How does a protein grip a surface where long, positively charged side chains sit among aromatic rings and greasy patches? Charged groups give up water reluctantly and need polar partners in return, while nonpolar groups need a close fit. This site on a DUF2914 domain-containing protein from Alteromonadaceae poses both problems to a nanobody.

The target sequence is: MRDLFKFIVNSVFIYTLLSLQLAHADIARSQLTSAIEAREPTDDLTDFVQGKAGEITTVYFFNHVTKMNGQTVVHKWFLNGEEKAVVQLPIGSDNWRTYSSKRLNSVLQGQWEVQVWVNNEQRQAHRFTFEIRD

The starting nanobody is: QVKLEESGGGLVQAGGSLRLSCAASGSTLGNYDVGWFRQAPGKEREFVADINSNGRDIYYADSVKGRFTIYRDNYKNTVYLQMNSLKPEDTAVYYCNADMDPDGVLYWGQGTQVTVSS

Predicted structure:
């Protein structure tokens, strides 16, 4: 009785871990960055971006995806809940790095969200604030 | 080597019009977003207008909205700023810029002077 219960619990745990691994393998990294070099982000801006009135601040939303060859990642950019851009990012291999960018100027201050969509399903959302300091 | 060059500045009376040009050499502007900034004497440089590479996402500063129009002509590899109903407060050096690759390198032109007399 106890040994059969432990076997069943262990089997469910192993199956659950395998299921989570398969479901989780398609977006390995996501990162808001100020620059891309050699196809990698150079920093992690997290959730706050500060600009200056006389400058352009360009941000990149980076994804590293696996096991998604032939699929398309879609980035949807929102400012204060209003859709500002929809970017199609075709994936060319099972180990692929991609990104989209947005030029931020003084009239684009506010609460931003970048949504990551695959097969018409939202997989992630990344929120950040953009402000002009002073 | 990529370079941006502004032209079309000059002296104009209030109410007049000018068209500024931003031309690229060493690269094709049609692949990139292009913007205009201006700087008046003793003031910080400020945003004027921006147009994305596909020509659909266009932004203007509130102070120029309805008077200025940004547009691109990819055949001429040029972005224009049509400035109508000019006011003395539009007097500034106007700079174009483009973010010209995935590495985020931002290119600026040398600037063109616009002077609006009252």
């Amino acid at each position: 009785m106890r040994d059969l219960f432990k076997f069943i619990v262990n089997s469910v745990f192993i199956y659950t871990l395998l299921s989570l691994q398969l479901a989780h393998a398609d977006i390995a990294r996501s990162q808001l960055t100020s620059a891309i070099e050699a196809r990698e982000p150079t920093d992690d801006l997290t959730d706050f971006v500060q600009g200056k009135a006389g400058e352009i601040t360009t941000v990149y939303f980076f994804n590293h995806v696996t096991k998604m060859n032939g699929q398309t990642v879609v980035h949807k950019w929102f400012l204060n809940g209003e859709e500002k851009a929809v970017v199609q990012l075709p994936i060319g291999s099972d180990n692929w790095r991609t990104y989209s960018s947005k030029r931020l100027n003084s009239v684009l201050q506010g609460q931003w969200e970048v949504q990551v969509w695959v097969n018409n399903e939202q997989r992630q959302a990344h929120r950040f604030t953009f402000e002009i300091r002073d | 080597q990529v370079k941006l060059e502004e032209s079309g500045g000059g002296l104009v009376q209030a109410g007049g019009s000018l068209r500024l040009s931003c031309a690229a050499s060493g690269s094709t502007l049609g692949n990139y977003d292009v913007g205009w900034f201006r700087q008046a004497p003793g003031k910080e440089r400020e945003f004027v207008a921006d147009i994305n590479s596909n020509g659909r996402d266009i932004y203007y500063a509130d102070s120029v909205k309805g008077r200025f129009t940004i547009y691109r002509d990819n055949y001429k590899n040029t972005v224009y700023l049509q400035m109508n109903s000019l006011k003395p407060e539009d007097t500034a050096v106007y700079y174009c810029n483009a973010d010209m690759d995935p590495d985020g390198v931002l290119y600026w032109g040398q600037g063109t002077q616009v002077t609006v007399s009252s």

All structures and outcomes here are computed, and none has been checked by experiment. Numbering runs sequentially along each chain and follows no antibody scheme.

At the outset, the target's Arg103 lies against the binder's Asp33 and Asp99, forms a salt bridge with its Asp50 and hydrogen bonds to its Asn97. The binder's Tyr59 meets target Lys102 and Leu108, while framework residues Phe37, Arg45 and Phe47 rest on target loops. Each variant is built on and compared with the template, meaning the best design so far. Substitutions are always in the binder.

## Variant 1: Val34Trp and Gly35Thr

What happens when two neighbours in CDR1 grow, through Val34Trp and Gly35Thr?

Result: Predicted binding is essentially unchanged, and the template stays. Both original residues only graze target Arg103. Thr35 now hydrogen bonds to it and rests against target Ile56, while Trp34 makes no lasting contact. The binder's Asp33 gains a salt bridge to the arginine, but its Asn97, Asp99 and Gly104 lose hydrogen bonds to target Arg103, Thr58 and Tyr60, respectively. The gains and losses may simply cancel.

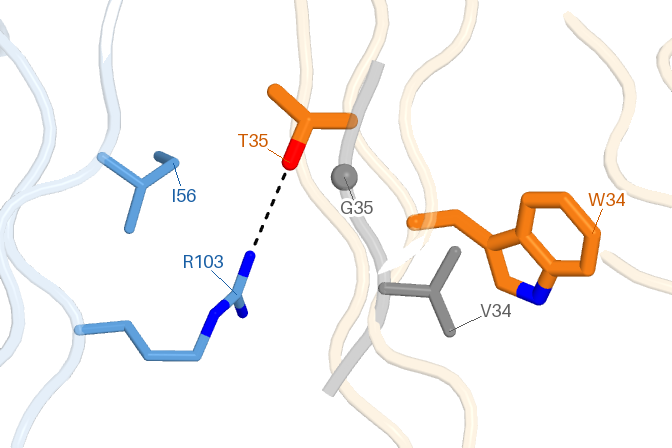
Val34Trp and Gly35Thr beside target Ile56 and Arg103, with old side chains in gray, new ones in orange and target residues in blue. Each close-up shows one of several predicted models, with close polar atoms joined by dashes; the text goes by what most predictions agree on, which may be fewer bonds.

## Variant 2: Asp50Gln and Pro102Val

How does the nanobody respond to Asp50Gln in CDR2 together with Pro102Val in CDR3?

Result: The pair is predicted to diminish binding sharply and is set aside. No reliable pose emerges. In the template, Asp50 pairs its charge with target Arg103, and Pro102 brushes target Ile36, Tyr60 and Tyr99. Neutral glutamine cannot form a salt bridge, and valine lacks proline's backbone restraint, so either substitution could be responsible.

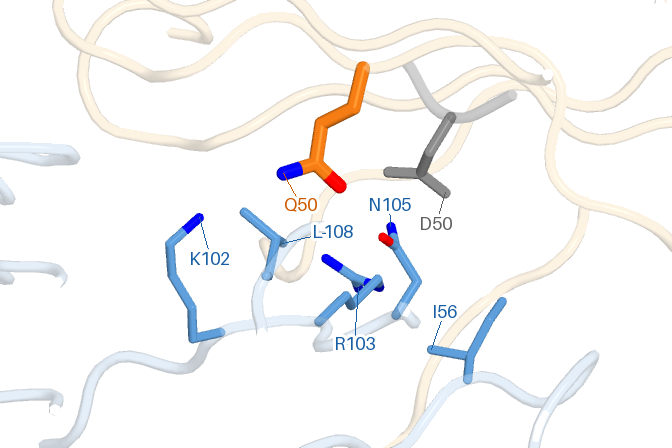
Asp50Gln with target Ile56, Lys102, Arg103, Asn105 and Leu108.

## Variant 3: Val34Thr

Does it matter if Val34Thr trades a methyl group for a hydroxyl in CDR1?

Result: This substitution is predicted to boost binding, and Thr34 enters the template. Threonine has nearly the shape of valine and makes the same glancing contact with target Arg103. The contacts therefore do not explain the gain.

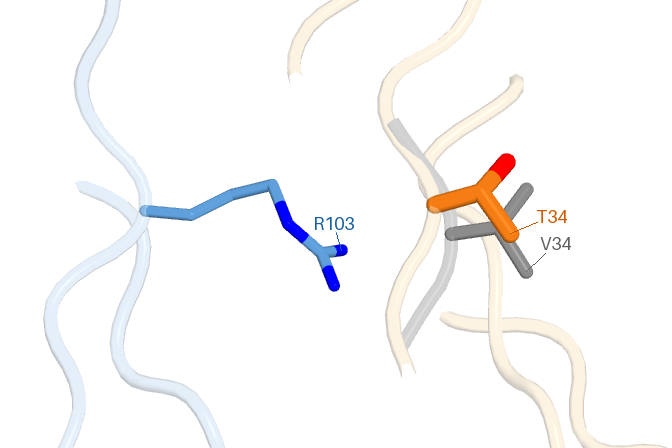
Val34Thr near target Arg103.

## Variant 4: Asp101Trp

What does a large aromatic side chain do in CDR3, introduced by Asp101Trp?

Result: Binding is predicted to stay about level, so the template keeps its aspartate. Asp101 has no stable contact with the target, and Trp101 merely skims target Ser101. A broad ring presumably offers little unless it settles against something.

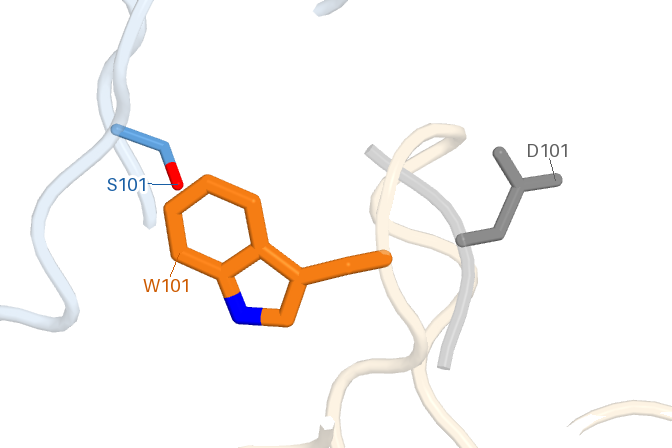
Asp101Trp near target Ser101, with the old binder laid onto the new pose.

## Variant 5: Asp103Pro

And what of Asp103Pro, which removes a charge and restrains the CDR3 backbone?

Result: There is no appreciable change in predicted binding, and the template stands. The binder's Asp103 lightly touches target Ile36 and Tyr60. Proline does the same and also reaches target Tyr99, but all these contacts remain marginal.

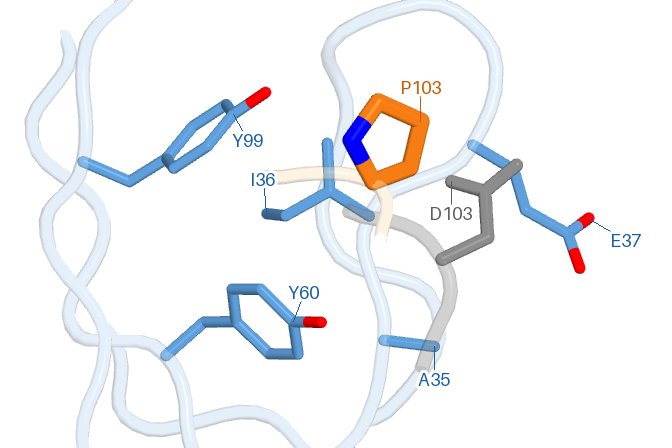
Asp103Pro with target Ala35, Ile36, Glu37, Tyr60 and Tyr99.

## Variant 6: Asp101Trp and Asp103Pro

What follows when Asp101Trp and Asp103Pro are made together?

Result: In combination they are predicted to boost binding, and both are carried forward. Where Asp101 had no lasting partner, Trp101 now lies against target Tyr99. Pro103 grazes target Tyr60 and Tyr99, whereas the aspartate grazed Ile36 and Tyr60. Neither substitution helped alone on this same template, so the benefit belongs to the pair. Proline may shape the loop so that the tryptophan can reach an aromatic partner.

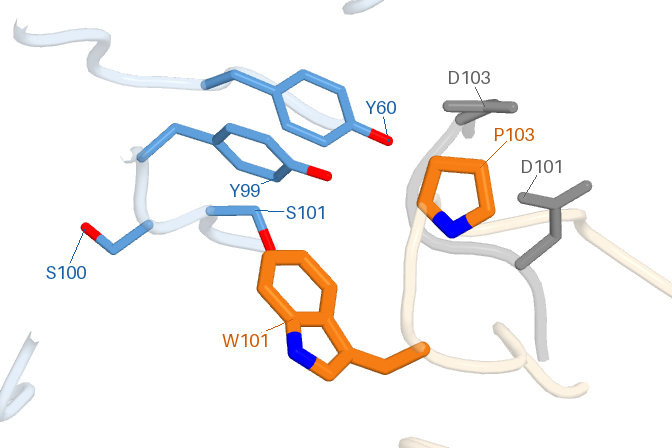
Asp101Trp and Asp103Pro with target Tyr60, Tyr99, Ser100 and Ser101, the old binder laid onto the new pose.

## Variant 7: Tyr59Trp

How does exchanging one aromatic residue for another, Tyr59Trp, play out in CDR2?

Result: Predicted binding falls steeply, and Tyr59 is retained. The tyrosine hydrogen bonds to target Lys102 and leans on target Leu108, whereas the variant cannot be placed with confidence. Tryptophan is bulkier and has no hydroxyl, which suggests that aromatic character alone is insufficient here.

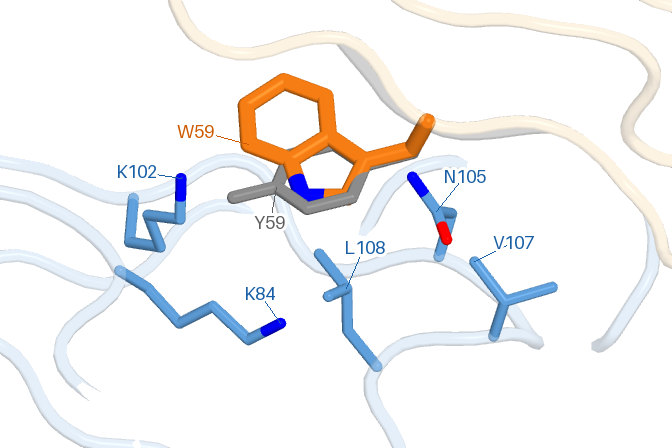
Tyr59Trp laid onto the earlier design's pose, with target Lys84, Lys102, Asn105, Val107 and Leu108.

## Variant 8: Tyr59Arg and Pro103Thr

What comes of pairing Tyr59Arg in CDR2 with Pro103Thr in CDR3?

Result: These substitutions are predicted to diminish binding greatly, and neither is kept. The variant has no dependable pose. Arginine would bring positive charge to the spot where tyrosine bonds to target Lys102, inviting repulsion. Threonine removes the proline that skims target Tyr60 and Tyr99 and may help position the binder's Trp101. The two effects cannot be separated.

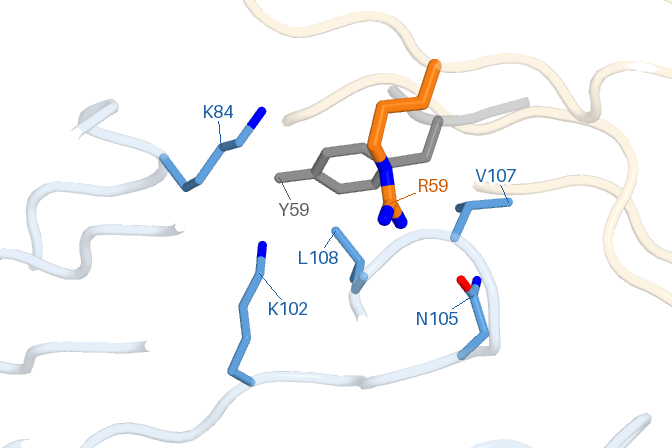
Tyr59Arg with target Lys84, Lys102, Asn105, Val107 and Leu108.

## Variant 9: Asn97Ser and Leu106Tyr

Suppose one end of CDR3 shrinks and the other grows: what do Asn97Ser and Leu106Tyr do?

Result: A large loss of binding is predicted, leaving the template as it is. Asn97 hydrogen bonds to target Arg103, and Leu106 sits at the edge of target Ile56 and Arg103. The variant's placement is too uncertain to read new contacts. Serine may be too short to reach the arginine, tyrosine may crowd it, or both.

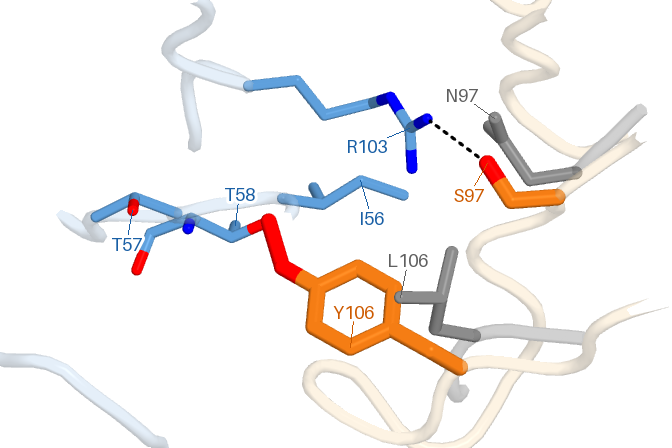
Asn97Ser and Leu106Tyr with target Ile56, Thr57, Thr58 and Arg103.

## Variant 10: Asn97Pro

What is the effect of changing that asparagine alone, with Asn97Pro?

Result: Proline here is predicted to diminish binding severely and is not adopted. No credible pose is found. Proline's side chain cannot replace the hydrogen bond to target Arg103, and its ring may also distort the base of CDR3. Both replacements tried at this position remove the amide, consistent with a role for that group.

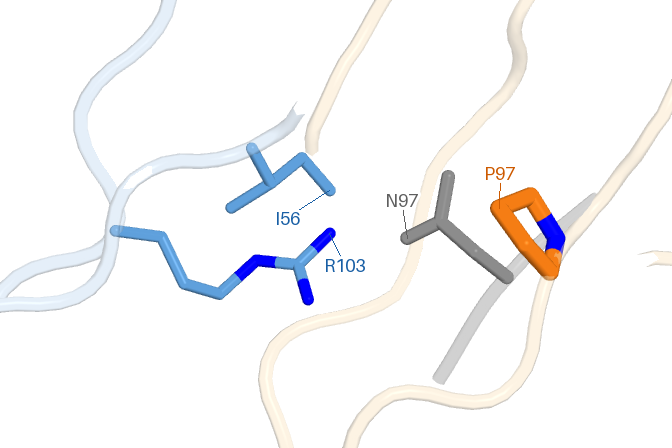
Asn97Pro laid onto the earlier design's pose, with target Ile56 and Arg103.

## Variant 11: Gly35Glu

How does an extra negative charge in CDR1, from Gly35Glu, affect the complex?

Result: Predicted binding drops heavily, so glycine stays. Gly35 makes only slight contact with target Arg103, and the glutamate variant has no trustworthy pose. Opposite charges attract, but glutamate may be too long for this space or too close to the binder's own aspartates. The shorter, neutral threonine was tolerated here alongside Val34Trp.

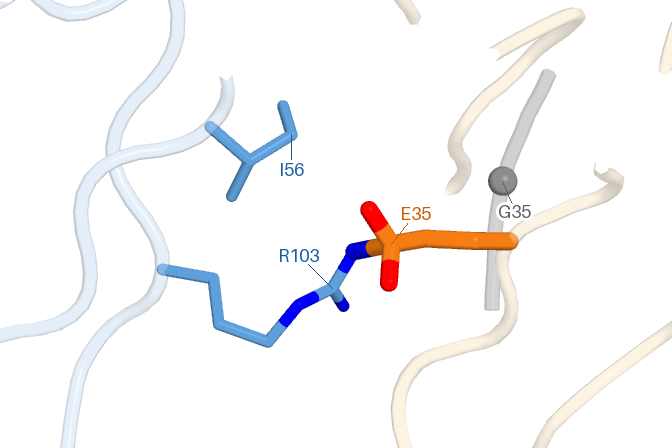
Gly35Glu near target Ile56 and Arg103.

## Variant 12: Asp33Asn and Leu106Asp

What if Asp33Asn removes a negative charge from CDR1 while Leu106Asp adds one to CDR3?

Result: The exchange is predicted to diminish binding and goes no further. Asn33 lies against target Arg103 just as the aspartate does. Asp106 still brushes target Ile56 but loses leucine's light touch on the arginine. Weaker attraction at position 33 or a charge beside the nonpolar isoleucine could account for the decline.

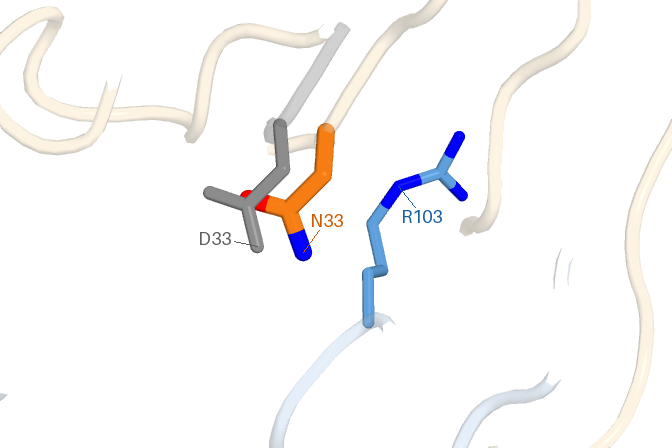
Asp33Asn beside target Arg103.

## Variant 13: Gly35Gln and Tyr59Thr

How do the neutral, polar substitutions Gly35Gln in CDR1 and Tyr59Thr in CDR2 fare?

Result: Much weaker binding is predicted, and both are discarded. The complex cannot be modelled with confidence. Glutamine puts a long side chain where glycine just meets target Arg103, and threonine is probably too short to match tyrosine's contacts with target Lys102 and Leu108. Other single substitutions at each position were already costly, so either could contribute.

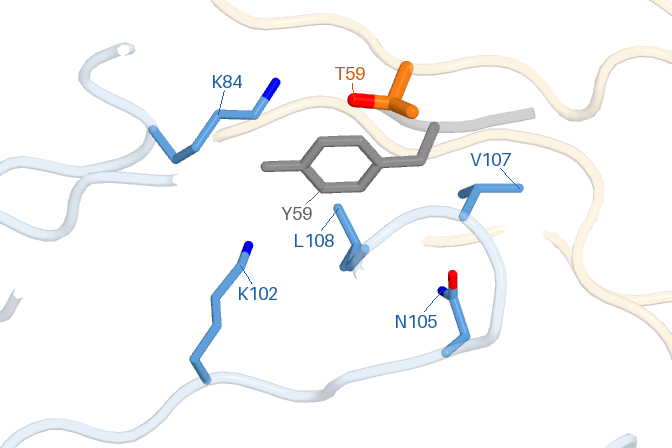
Tyr59Thr with target Lys84, Lys102, Asn105, Val107 and Leu108.

## Variant 14: Pro102Gly

What happens when Pro102Gly gives the CDR3 backbone more freedom?

Result: Glycine is predicted to diminish binding drastically, so the proline remains. Pro102 has no persistent target contact in this template, yet the variant lacks a convincing pose. Lost contacts cannot explain that. The ring may hold the loop in shape between the binder's Trp101 and Pro103, a reading that also fits the earlier variant containing Pro102Val.

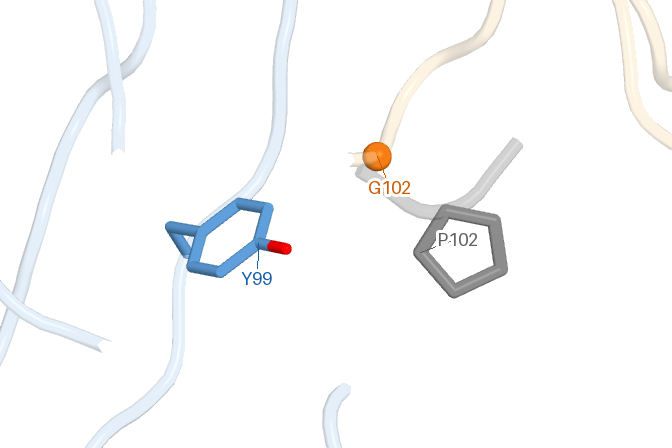
Pro102Gly laid onto the earlier design's pose, near target Tyr99.

## Variant 15: Val105Pro

What does Val105Pro do by restraining the backbone farther along CDR3?

Result: A boost in binding is predicted, and Pro105 joins the template. Neither valine nor proline holds a contact with the target here, but the binder's Trp101 now also rests against target Tyr60. The benefit is plausibly indirect, with proline favoring a loop shape that seats the tryptophan more fully.

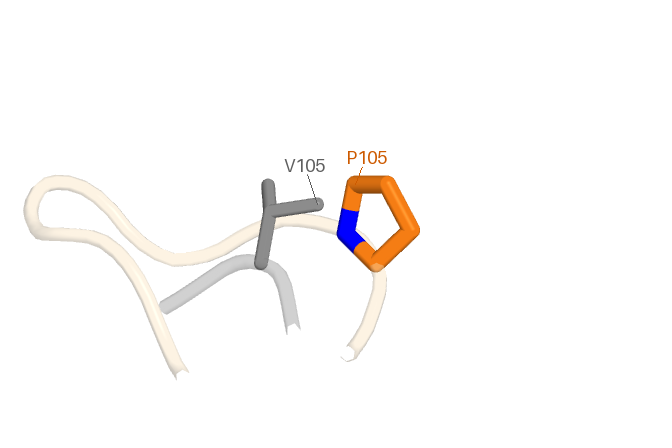
Val105Pro, with no target residue close enough to be drawn.

## Variant 16: Asp33Phe

How does an aromatic ring compare with a carboxylate in CDR1, as in Asp33Phe?

Result: The ring is predicted to diminish binding markedly, and Asp33 is kept. The aspartate sits against target Arg103, while the variant yields no reliable arrangement. Aromatic rings can stack on arginine, but here the added bulk and lost charge probably outweigh that possibility. The variant containing Asp33Asn also lost this charge and declined, though by less.

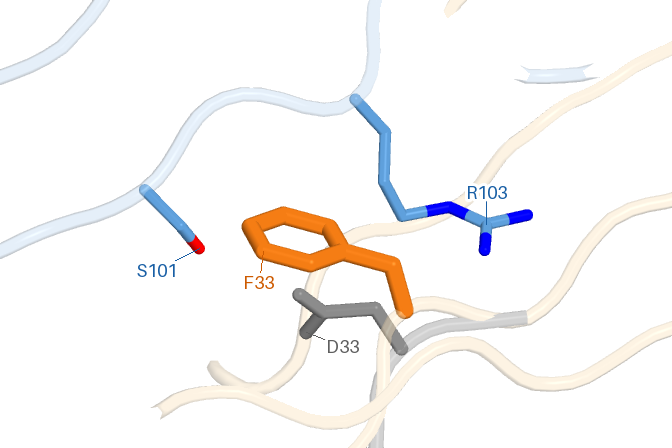
Asp33Phe laid onto the earlier design's pose, with target Ser101 and Arg103.

## What this target wants

The best design carries Val34Thr, Asp101Trp, Asp103Pro and Val105Pro. It is predicted to bind far better than the starting nanobody, with moderate confidence in the modelled interface.

Its sequence is: QVKLEESGGGLVQAGGSLRLSCAASGSTLGNYDTGWFRQAPGKEREFVADINSNGRDIYYADSVKGRFTIYRDNYKNTVYLQMNSLKPEDTAVYYCNADMWPPGPLYWGQGTQVTVSS

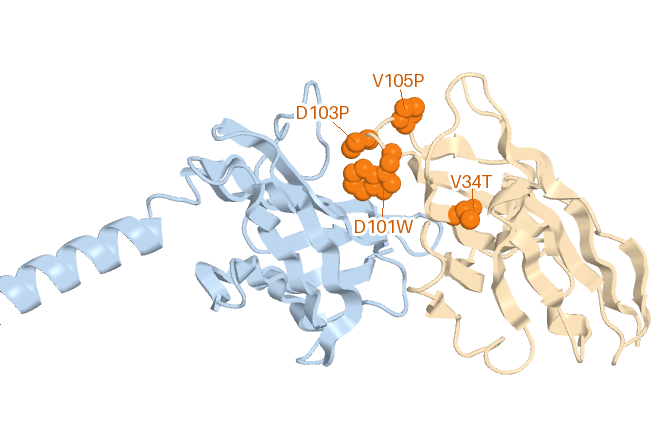
The whole final complex, with the target in pale blue, the binder in pale orange and side chains that differ from the start as orange spheres.

The predictions favor compact acidic and polar side chains around target Arg103. The binder's Asp50 and Asp99 form salt bridges with it, Asn97 hydrogen bonds to it and Asp33 lies alongside, while Asp99 also bonds to target Thr58. Nearby, the binder does best with a small residue at 35 and threonine at 34.

They also favor tyrosine at binder position 59, facing target Lys102 and Leu108. In the framework, Phe37 covers target Gly54, Glu55 and Ile56, Arg45 bonds to the backbone of target Gly54, and Phe47 meets target Asn105 and Val107, although these framework residues were never varied.

The target's aromatic patch appears to suit a tryptophan on a proline-rich CDR3. The binder's Trp101 rests on target Tyr60, Tyr99 and Ser101, and its Pro103 on target Ile36 and both tyrosines, while its Pro102 and Pro105 probably shape the loop. The predictions argue against replacing the binder's Tyr59 or Asn97, loosening the loop at its Pro102, or putting long or bulky side chains at 33 and 35, even ones that seem chemically suited to an arginine.